The target was the DUF3244 domain-containing protein from Alistipes.

Target sequence: MGQYKYGRRNQKLMTNLIFFGIPASWSLYLAVDYFQGDSSRGFFGLLPPEIRLYAFMSSLAIGIGVAYVGFRSMVKGSQIDGEIRLEAGRLRMDVRYGNRVEPVELEIRELTFVENDDERMRIASPGGEYIFNSSGFVSGDEYQKFRMEMTCEKYKK

Starting minibinder sequence: SKEEAEKIIEEAENMVKEVEKIADKETIKKAKLVAFMVKFYVRNPSEETYEFVKYPSEIMLDNLLEEGDEEVVKIIKDFLKKNGIID

Computed backbone of the complex, before any changes:
Amino acid sequence: MGQYKYGRRNQKLMTNLIFFGIPASWSLYLAVDYFQGDSSRGFFGLLPPEIRLYAFMSSLAIGIGVAYVGFRSMVKGSQIDGEIRLEAGRLRMDVRYGNRVEPVELEIRELTFVENDDERMRIASPGGEYIFNSSGFVSGDEYQKFRMEMTCEKYKK
Amino acid sequence: SKEEAEKIIEEAENMVKEVEKIADKETIKKAKLVAFMVKFYVRNPSEETYEFVKYPSEIMLDNLLEEGDEEVVKIIKDFLKKNGIID
């Protein structure tokens, strides 16, 4: 019987800050370089003069777009956030449906495993689909233990 | 031993490749799950992990036989017998 902590809120926030924040900051840095410095020096000095404005506008749009996507991703909560329990062939967890959090209990043998690989597990039940990303677990080893236990319960006599 | 474990992992991957040559997507998924379970067992050997591999693999083989996939069953069964997972 396994208990697994699954939480994407803090990890998703950190991942989004790194994955989107760094590219957005780089694009913003390039835009500031364009306005503050001699555009024939710095990064934009490597480009022909006739395309520098176009390159600047593109980098600004990319930076704003990436920042927006990252911000929306950070605001969007994980559907599953909390402790996942595997007991007596059942999967127990708290699932968020809009503004409500409801406890969900699923019979593992009745689930359809839509995806079951090293990156994530997607399961389907009559009540809906649930996704468990490896990045949502404490570690990759914890995900692989969860994956093994779910698979064994699915095919257990 | 590490060397013996890596050999078994390589054999599991080769078993999946052989199944991929002759089977549909759903059958390939089952072969991939067997390979995953064996790799997990080899990396984390215990009586508990052995039972986690043996019994689900036997059920998957029985299901594949009922579906008429005898050649796939032979490939997977030969791999499991060679590595001492099933008798």
């Amino acid at each position: 019987m396994g208990q697994y902590k699954y939480g994407r809120r803090n990890q998703k926030l950190m991942t989004n800050l790194i994955f989107f924040g760094i590219p957005a900051s780089w694009s913003l840095y390039l835009a500031v370089d364009y306005f503050q410095g001699d555009s024939s020096r710095g990064f934009f000095g490597l480009l022909p003069p006739e395309i520098r404005l176009y390159a600047f506008m593109s980098s600004l749009a990319i930076g704003i777009g990436v920042a927006y996507v990252g911000f929306r991703s950070m605001v969007k909560g994980s559907q599953i956030d909390g402790e996942i329990r595997l007991e007596a062939g059942r999967l127990r967890m708290d699932v968020r449906y809009g503004n409500r959090v409801e406890p969900v209990e699923l019979e593992i043998r009745e689930l359809t495993f839509v995806e079951n690989d090293d990156e994530r597990m997607r399961i389907a039940s009559p009540g809906g689909e649930y996704i468990f990303n490896s990045s949502g677990f404490v570690s990759g080893d914890e995900y692989q233990k969860f994956r093994m236990e779910m698979t064994c319960e699915k095919y257990k006599k | 031993s590490k060397e013996e474990a890596e050999k078994i992992i390589e054999e599991a991957e080769n078993m999946v490749k052989e199944v991929e040559k002759i089977a549909d997507k759903e059958t390939i998924k089952k072969a991939k799950l067997v390979a995953f379970m064996v790799k997990f067992y080899v990396r984390n050997p215990s009586e508990e992990t052995y039972e986690f591999v043996k019994y689900p693999s036997e059920i998957m083989l029985d299901n594949l036989l009922e579906e008429g996939d005898e050649e796939v069953v032979k490939i997977i069964k030969d791999f499991l017998k060679k590595n001492g997972i099933i008798d």

All structures and effects on binding described here were computed, and none has been tested by experiment.

## Variant 1: F36I, F52Y, I59R

Together, the binder substitutions F36I, F52Y and I59R had a strongly negative predicted effect relative to the starting design. Originally, F36 in binder helix 2 lay against target R147 and M148, while in helix 3, F52 touched target C152 and I59 met the target loop residues K156 and K157. The variant could not be placed reliably on the target. An arginine beside those lysines may have been repelled, but no individual substitution could be blamed.

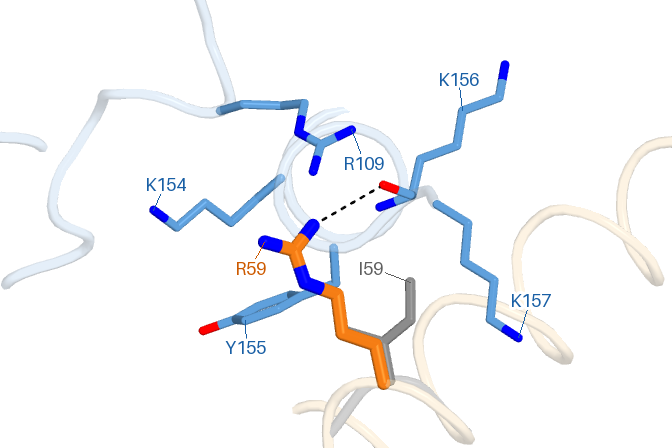
Binder substitution I59R, with the old side chain in gray, the new one in orange and target residues, including Y155, K156 and K157, in blue. Dashes in these pictures mark polar contacts in a single prediction; only those that persist from model to model count as bonds in the text.

## Variant 2: F40Y

With F40Y alone, the binder outperformed the starting design in silico. Like the phenylalanine, this helix 2 tyrosine rested on Q144, K145 and M148 of the target helix. Elsewhere, binder I59 lost contact with target K156. The contacts did not explain the gain, although a hydroxyl-bearing ring might suit a patch where methionine adjoins polar side chains. F40Y was carried forward.

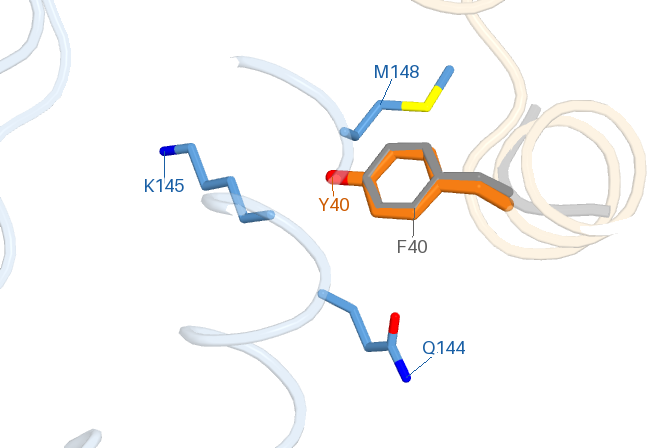
Binder substitution F40Y beside target Q144, K145 and M148.

## Variant 3: F36H, V53K, I59L

The variant combining F36H, V53K and I59L underperformed the best design so far by a wide margin in silico. Beforehand, binder F36 had contacted target R147 and M148, V53 in helix 3 had only grazed target M148, and I59 had touched target Y155 and K157. No dependable binding arrangement emerged afterward. The smaller, more polar histidine may have replaced phenylalanine poorly, though its effect was not isolated.

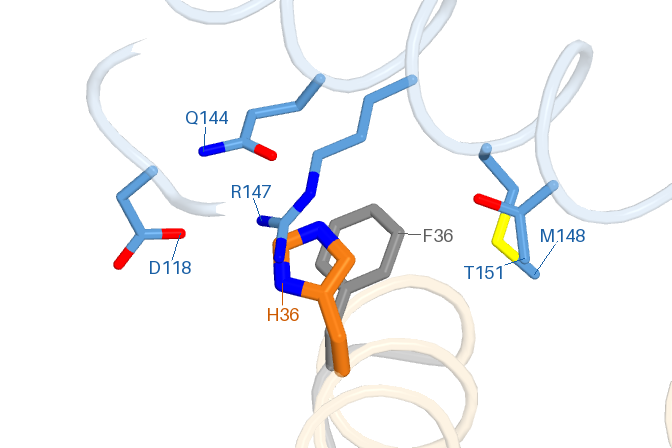
Binder substitution F36H, superimposed on the earlier design's pose, near target Q144, R147 and M148.

## Variant 4: F36E

For F36E, the predicted effect was strongly negative. The binder lost the ring that had covered target R147 and M148, and its position on the target became uncertain. Although glutamate could in principle pair with arginine, the result suggested that this site depended more on nonpolar packing against the methionine and the arginine's hydrocarbon stem.

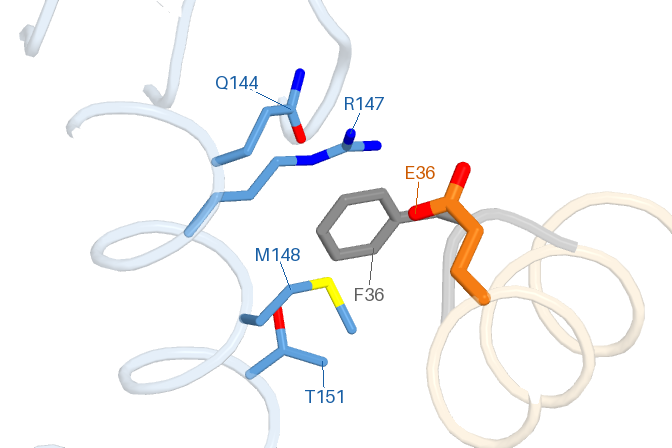
Binder substitution F36E with target Q144, R147, M148 and T151.

## Variant 5: M37D

Introducing M37D into helix 2 made the binder underperform severely in silico. In the best design so far, binder M37 had leaned on target M148, whereas the variant gave no trustworthy complex. Aspartate is short, charged and costly to remove from water, which probably made it a poor partner for the target's nonpolar methionine.

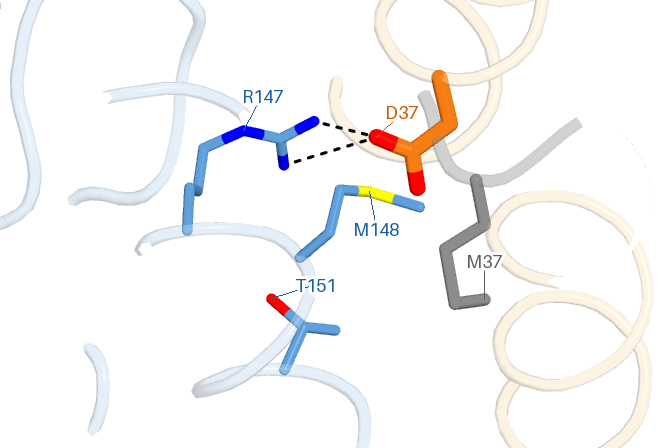
Binder substitution M37D near target R147, M148 and T151.

## Variant 6: K29R, L33F, F36H

The helix 2 substitutions K29R, L33F and F36H had a large negative predicted effect. Binder K29 had made only marginal contact with target V114, L33 had sat against target N116 and T151, and F36 against target R147 and M148. The new contacts could not be assigned with confidence. Crowding at position 33 and weaker packing at position 36 were both plausible. F36H was shared with variant 3 but again was not tested alone.

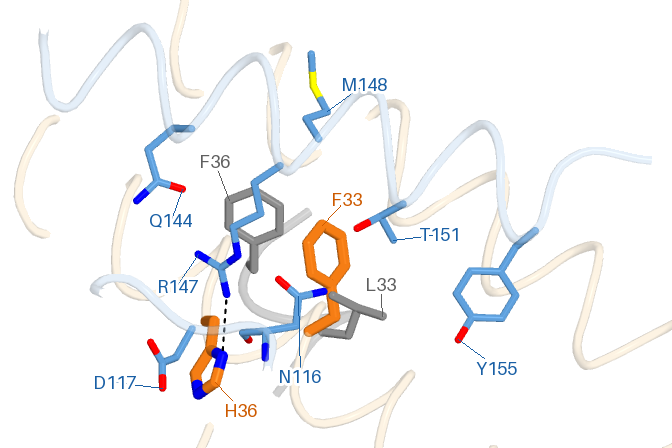
Binder substitutions F36H and L33F among target residues including N116, R147, M148 and T151.

## Variant 7: Y40S

The Y40S variant greatly underperformed the best design so far in silico. Binder Y40 had spanned target Q144, K145 and M148, and with serine there the binder found no well-defined placement. Serine retained a hydroxyl but lacked the ring, suggesting that the reach and packing surface of tyrosine were needed.

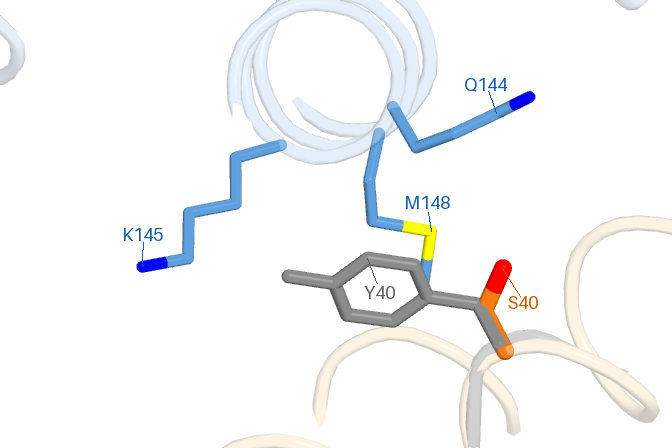
Binder substitution Y40S facing target Q144, K145 and M148.

## Variant 8: F36I, I59L

Pairing F36I with I59L produced a strongly negative predicted effect. The substitutions altered the binder side chains that had met target R147 and M148 (F36) and target Y155 and K157 (I59), and the resulting complex was too uncertain to interpret. Both replacements were nonpolar, so hydrophobicity alone appeared insufficient at one or both positions.

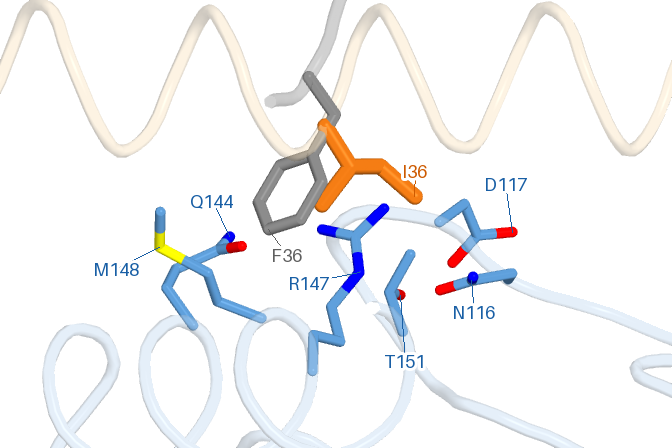
Binder substitution F36I with nearby target residues, including R147, M148 and T151.

## Variant 9: M37Y, P56F

With M37Y and P56F, the binder underperformed the best design so far in silico. Binder Y37 kept the methionine's contact with target M148 and added a hydrogen bond to target R147. In helix 3, P56 had touched target C152 and Y155, whereas F56 met target T151 and C152.

The binder also shifted. Its F36 gained target D118 but lost M148, its Y40 formed a hydrogen bond to target D141 but lost K145, and its Y55 reached target C152. The new interactions apparently did not compensate for disturbing the helix 2 rings, and neither substitution was kept from this variant.

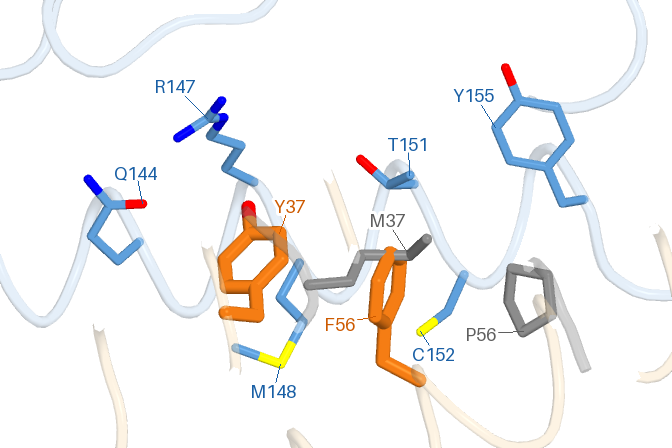
Binder substitutions M37Y and P56F alongside target R147, M148, T151, C152 and Y155.

## Variant 10: F36E, Y40Q, F52L

The joint predicted effect of F36E, Y40Q and F52L was large and negative. The replaced binder rings had all touched target M148, with F36 also meeting target R147, Y40 target Q144 and K145, and F52 target C152. Without them, no credible binding mode was obtained. F36E had been very damaging alone, so little could be inferred about the other two substitutions.

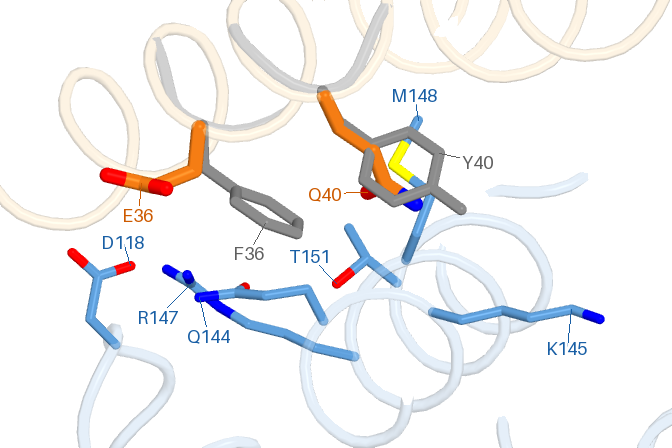
Binder substitutions Y40Q and F36E, overlaid on the earlier design's pose, with target Q144, K145, R147 and M148.

## Variant 11: Y40V

On its own, Y40V caused the binder to underperform markedly in silico. The tyrosine had lain across target Q144, K145 and M148, but the valine variant had no reliable orientation. Since both polar serine and nonpolar valine fared poorly, binder position 40 seemed to require a large, probably aromatic, side chain.

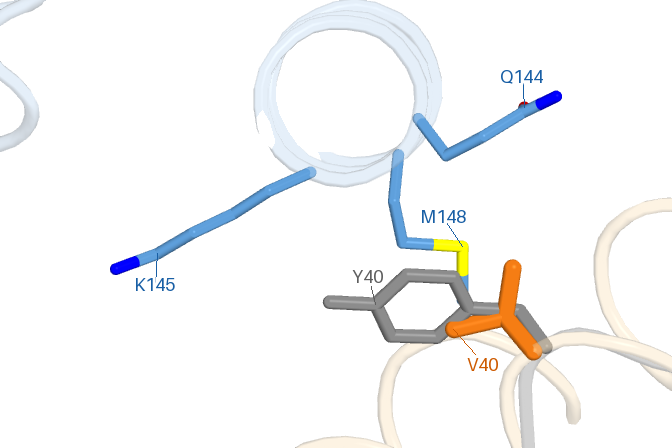
Binder substitution Y40V, placed in the earlier design's pose, beside target Q144, K145 and M148.

## Variant 12: P56F, M60A

Combining P56F and M60A in helix 3 gave a variant that far outperformed the best design so far in silico. Binder P56 had contacted target C152 and Y155. F56 rested on Y155 alone, while A60 gave up the methionine's contact with that tyrosine and made no persistent contact of its own. Binder F52 additionally reached target Y155 and K156, and binder Y55 reached target K157.

Replacing proline may have regularized the helix while supplying an aromatic partner for target Y155, and alanine may have left room for it. However, P56F had also appeared in the unfavorable variant 9, and neither substitution could be credited separately. Both were carried forward with F40Y.

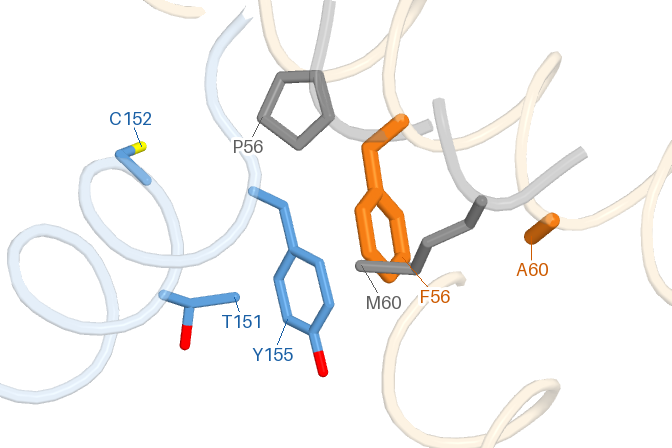
Binder substitutions P56F and M60A near target T151, C152 and Y155.

## Variant 13: F36I

Made alone in the updated design, F36I had a strongly negative predicted effect. Binder F36 had still lain against target R147 and M148, and isoleucine left the complex poorly defined. A shorter, β-branched side chain probably could not reproduce the broad, flat face of the ring. This substitution might therefore have been enough to account for variants 1 and 8, although their backgrounds differed.

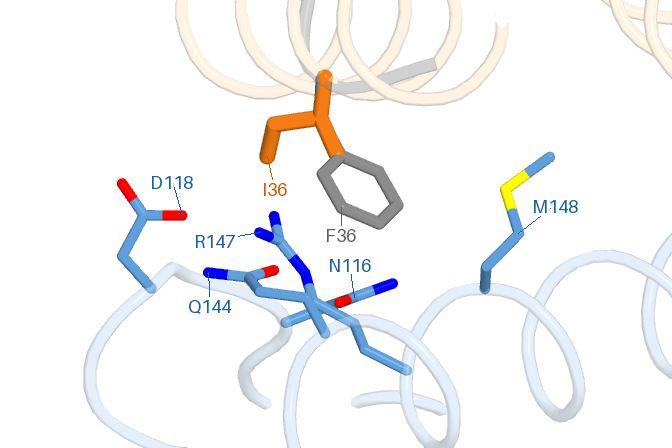
Binder substitution F36I, superimposed on the earlier design's pose, with target N116, D118, Q144, R147 and M148.

## Variant 14: F52K, I59N, A60M

The predicted effect of F52K, I59N and the reversion A60M was positive. Binder F52 had touched target M148, C152, Y155 and K156. Of these, K52 kept only M148, but it formed a salt bridge with target E149. Binder I59 had lacked any stable contact, whereas N59 hydrogen-bonded to the backbone of target Y155 and lay against K157. The restored M60 again met target Y155.

Elsewhere, binder L33, M37 and F56 gained contacts with target Y155, C152 and T151, respectively, and binder Y55 lost target K157. Matched polar groups and renewed packing may both have helped, but their contributions were not separated. All three substitutions were carried forward.

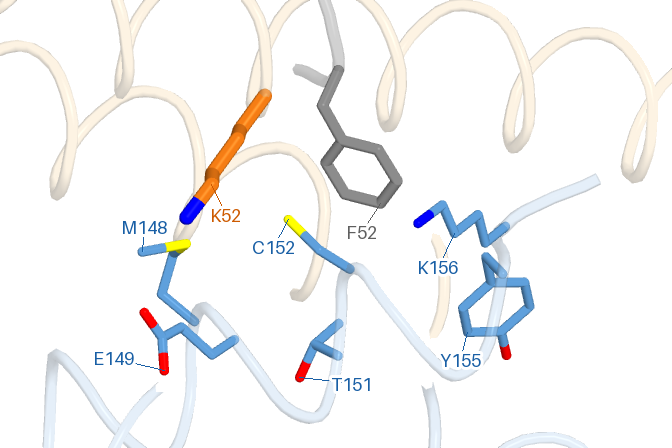
Binder substitution F52K among target residues including M148, E149 and C152.

## Variant 15: F36R

The F36R variant substantially underperformed the best design so far in silico. Where binder F36 had covered target R147 and M148, R36 kept only R147 and formed hydrogen bonds to the side chain and backbone of target N116. Binder M37 also lost target C152, and binder Y40 lost target K145. The hydrogen bonds were probably outweighed by the lost packing and by a positive charge placed close to target R147.

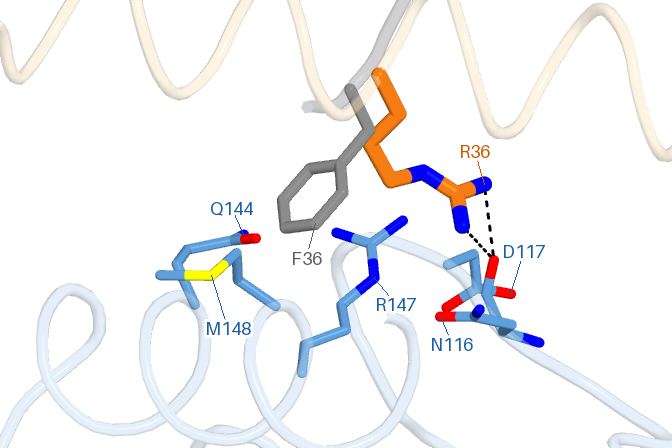
Binder substitution F36R near target N116, R147 and M148.

## Final design and target preferences

Variant 14 was the best design overall. It far outperformed the starting design in silico, and its interface was predicted with confidence. Its net substitutions were F40Y, F52K, P56F and I59N, with position 60 returned to methionine.

Final sequence: SKEEAEKIIEEAENMVKEVEKIADKETIKKAKLVAFMVKYYVRNPSEETYEKVKYFSENMLDNLLEEGDEEVVKIIKDFLKKNGIID

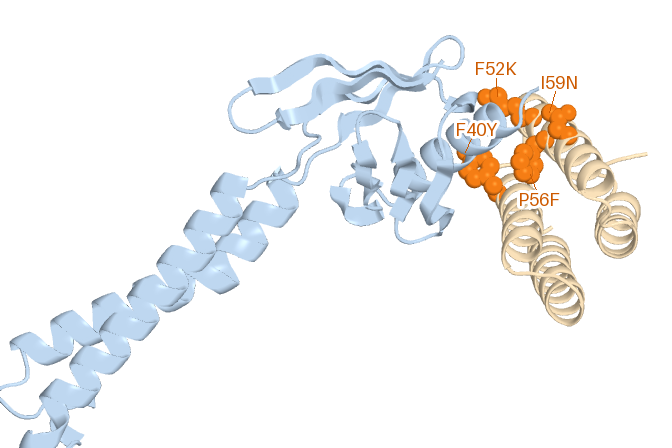
The whole final complex, with the target in pale blue, the binder in pale orange and side chains that differ from the start as orange spheres.

The predictions favored a binder that covered the target helix from Q144 to Y155 with large, mostly nonpolar side chains, particularly around target M148 and Y155. On binder helix 2, they favored phenylalanine at position 36 against target R147 and M148, and an aromatic ring at position 40, preferably tyrosine, across target Q144, K145 and M148. The flexible binder M37 lay against target M148, T151 and C152, and binder L33 bridged target N116, T151 and Y155.

On helix 3, where substitutions were tested only in groups, the favored combination put binder F56 and M60 against target Y155, with matched polar residues nearby. Binder K52 paired with target E149, and N59 hydrogen-bonded to the target Y155 backbone. Binder Y55 touched target K156 and binder D62 formed a salt bridge with target K157, although neither position was varied.

The predictions disfavored a charge of either sign or isoleucine at binder position 36, aspartate at position 37 and small side chains at position 40. They also disfavored variants that gained hydrogen bonds while giving up the aromatic packing of helix 2 on target M148 and K145.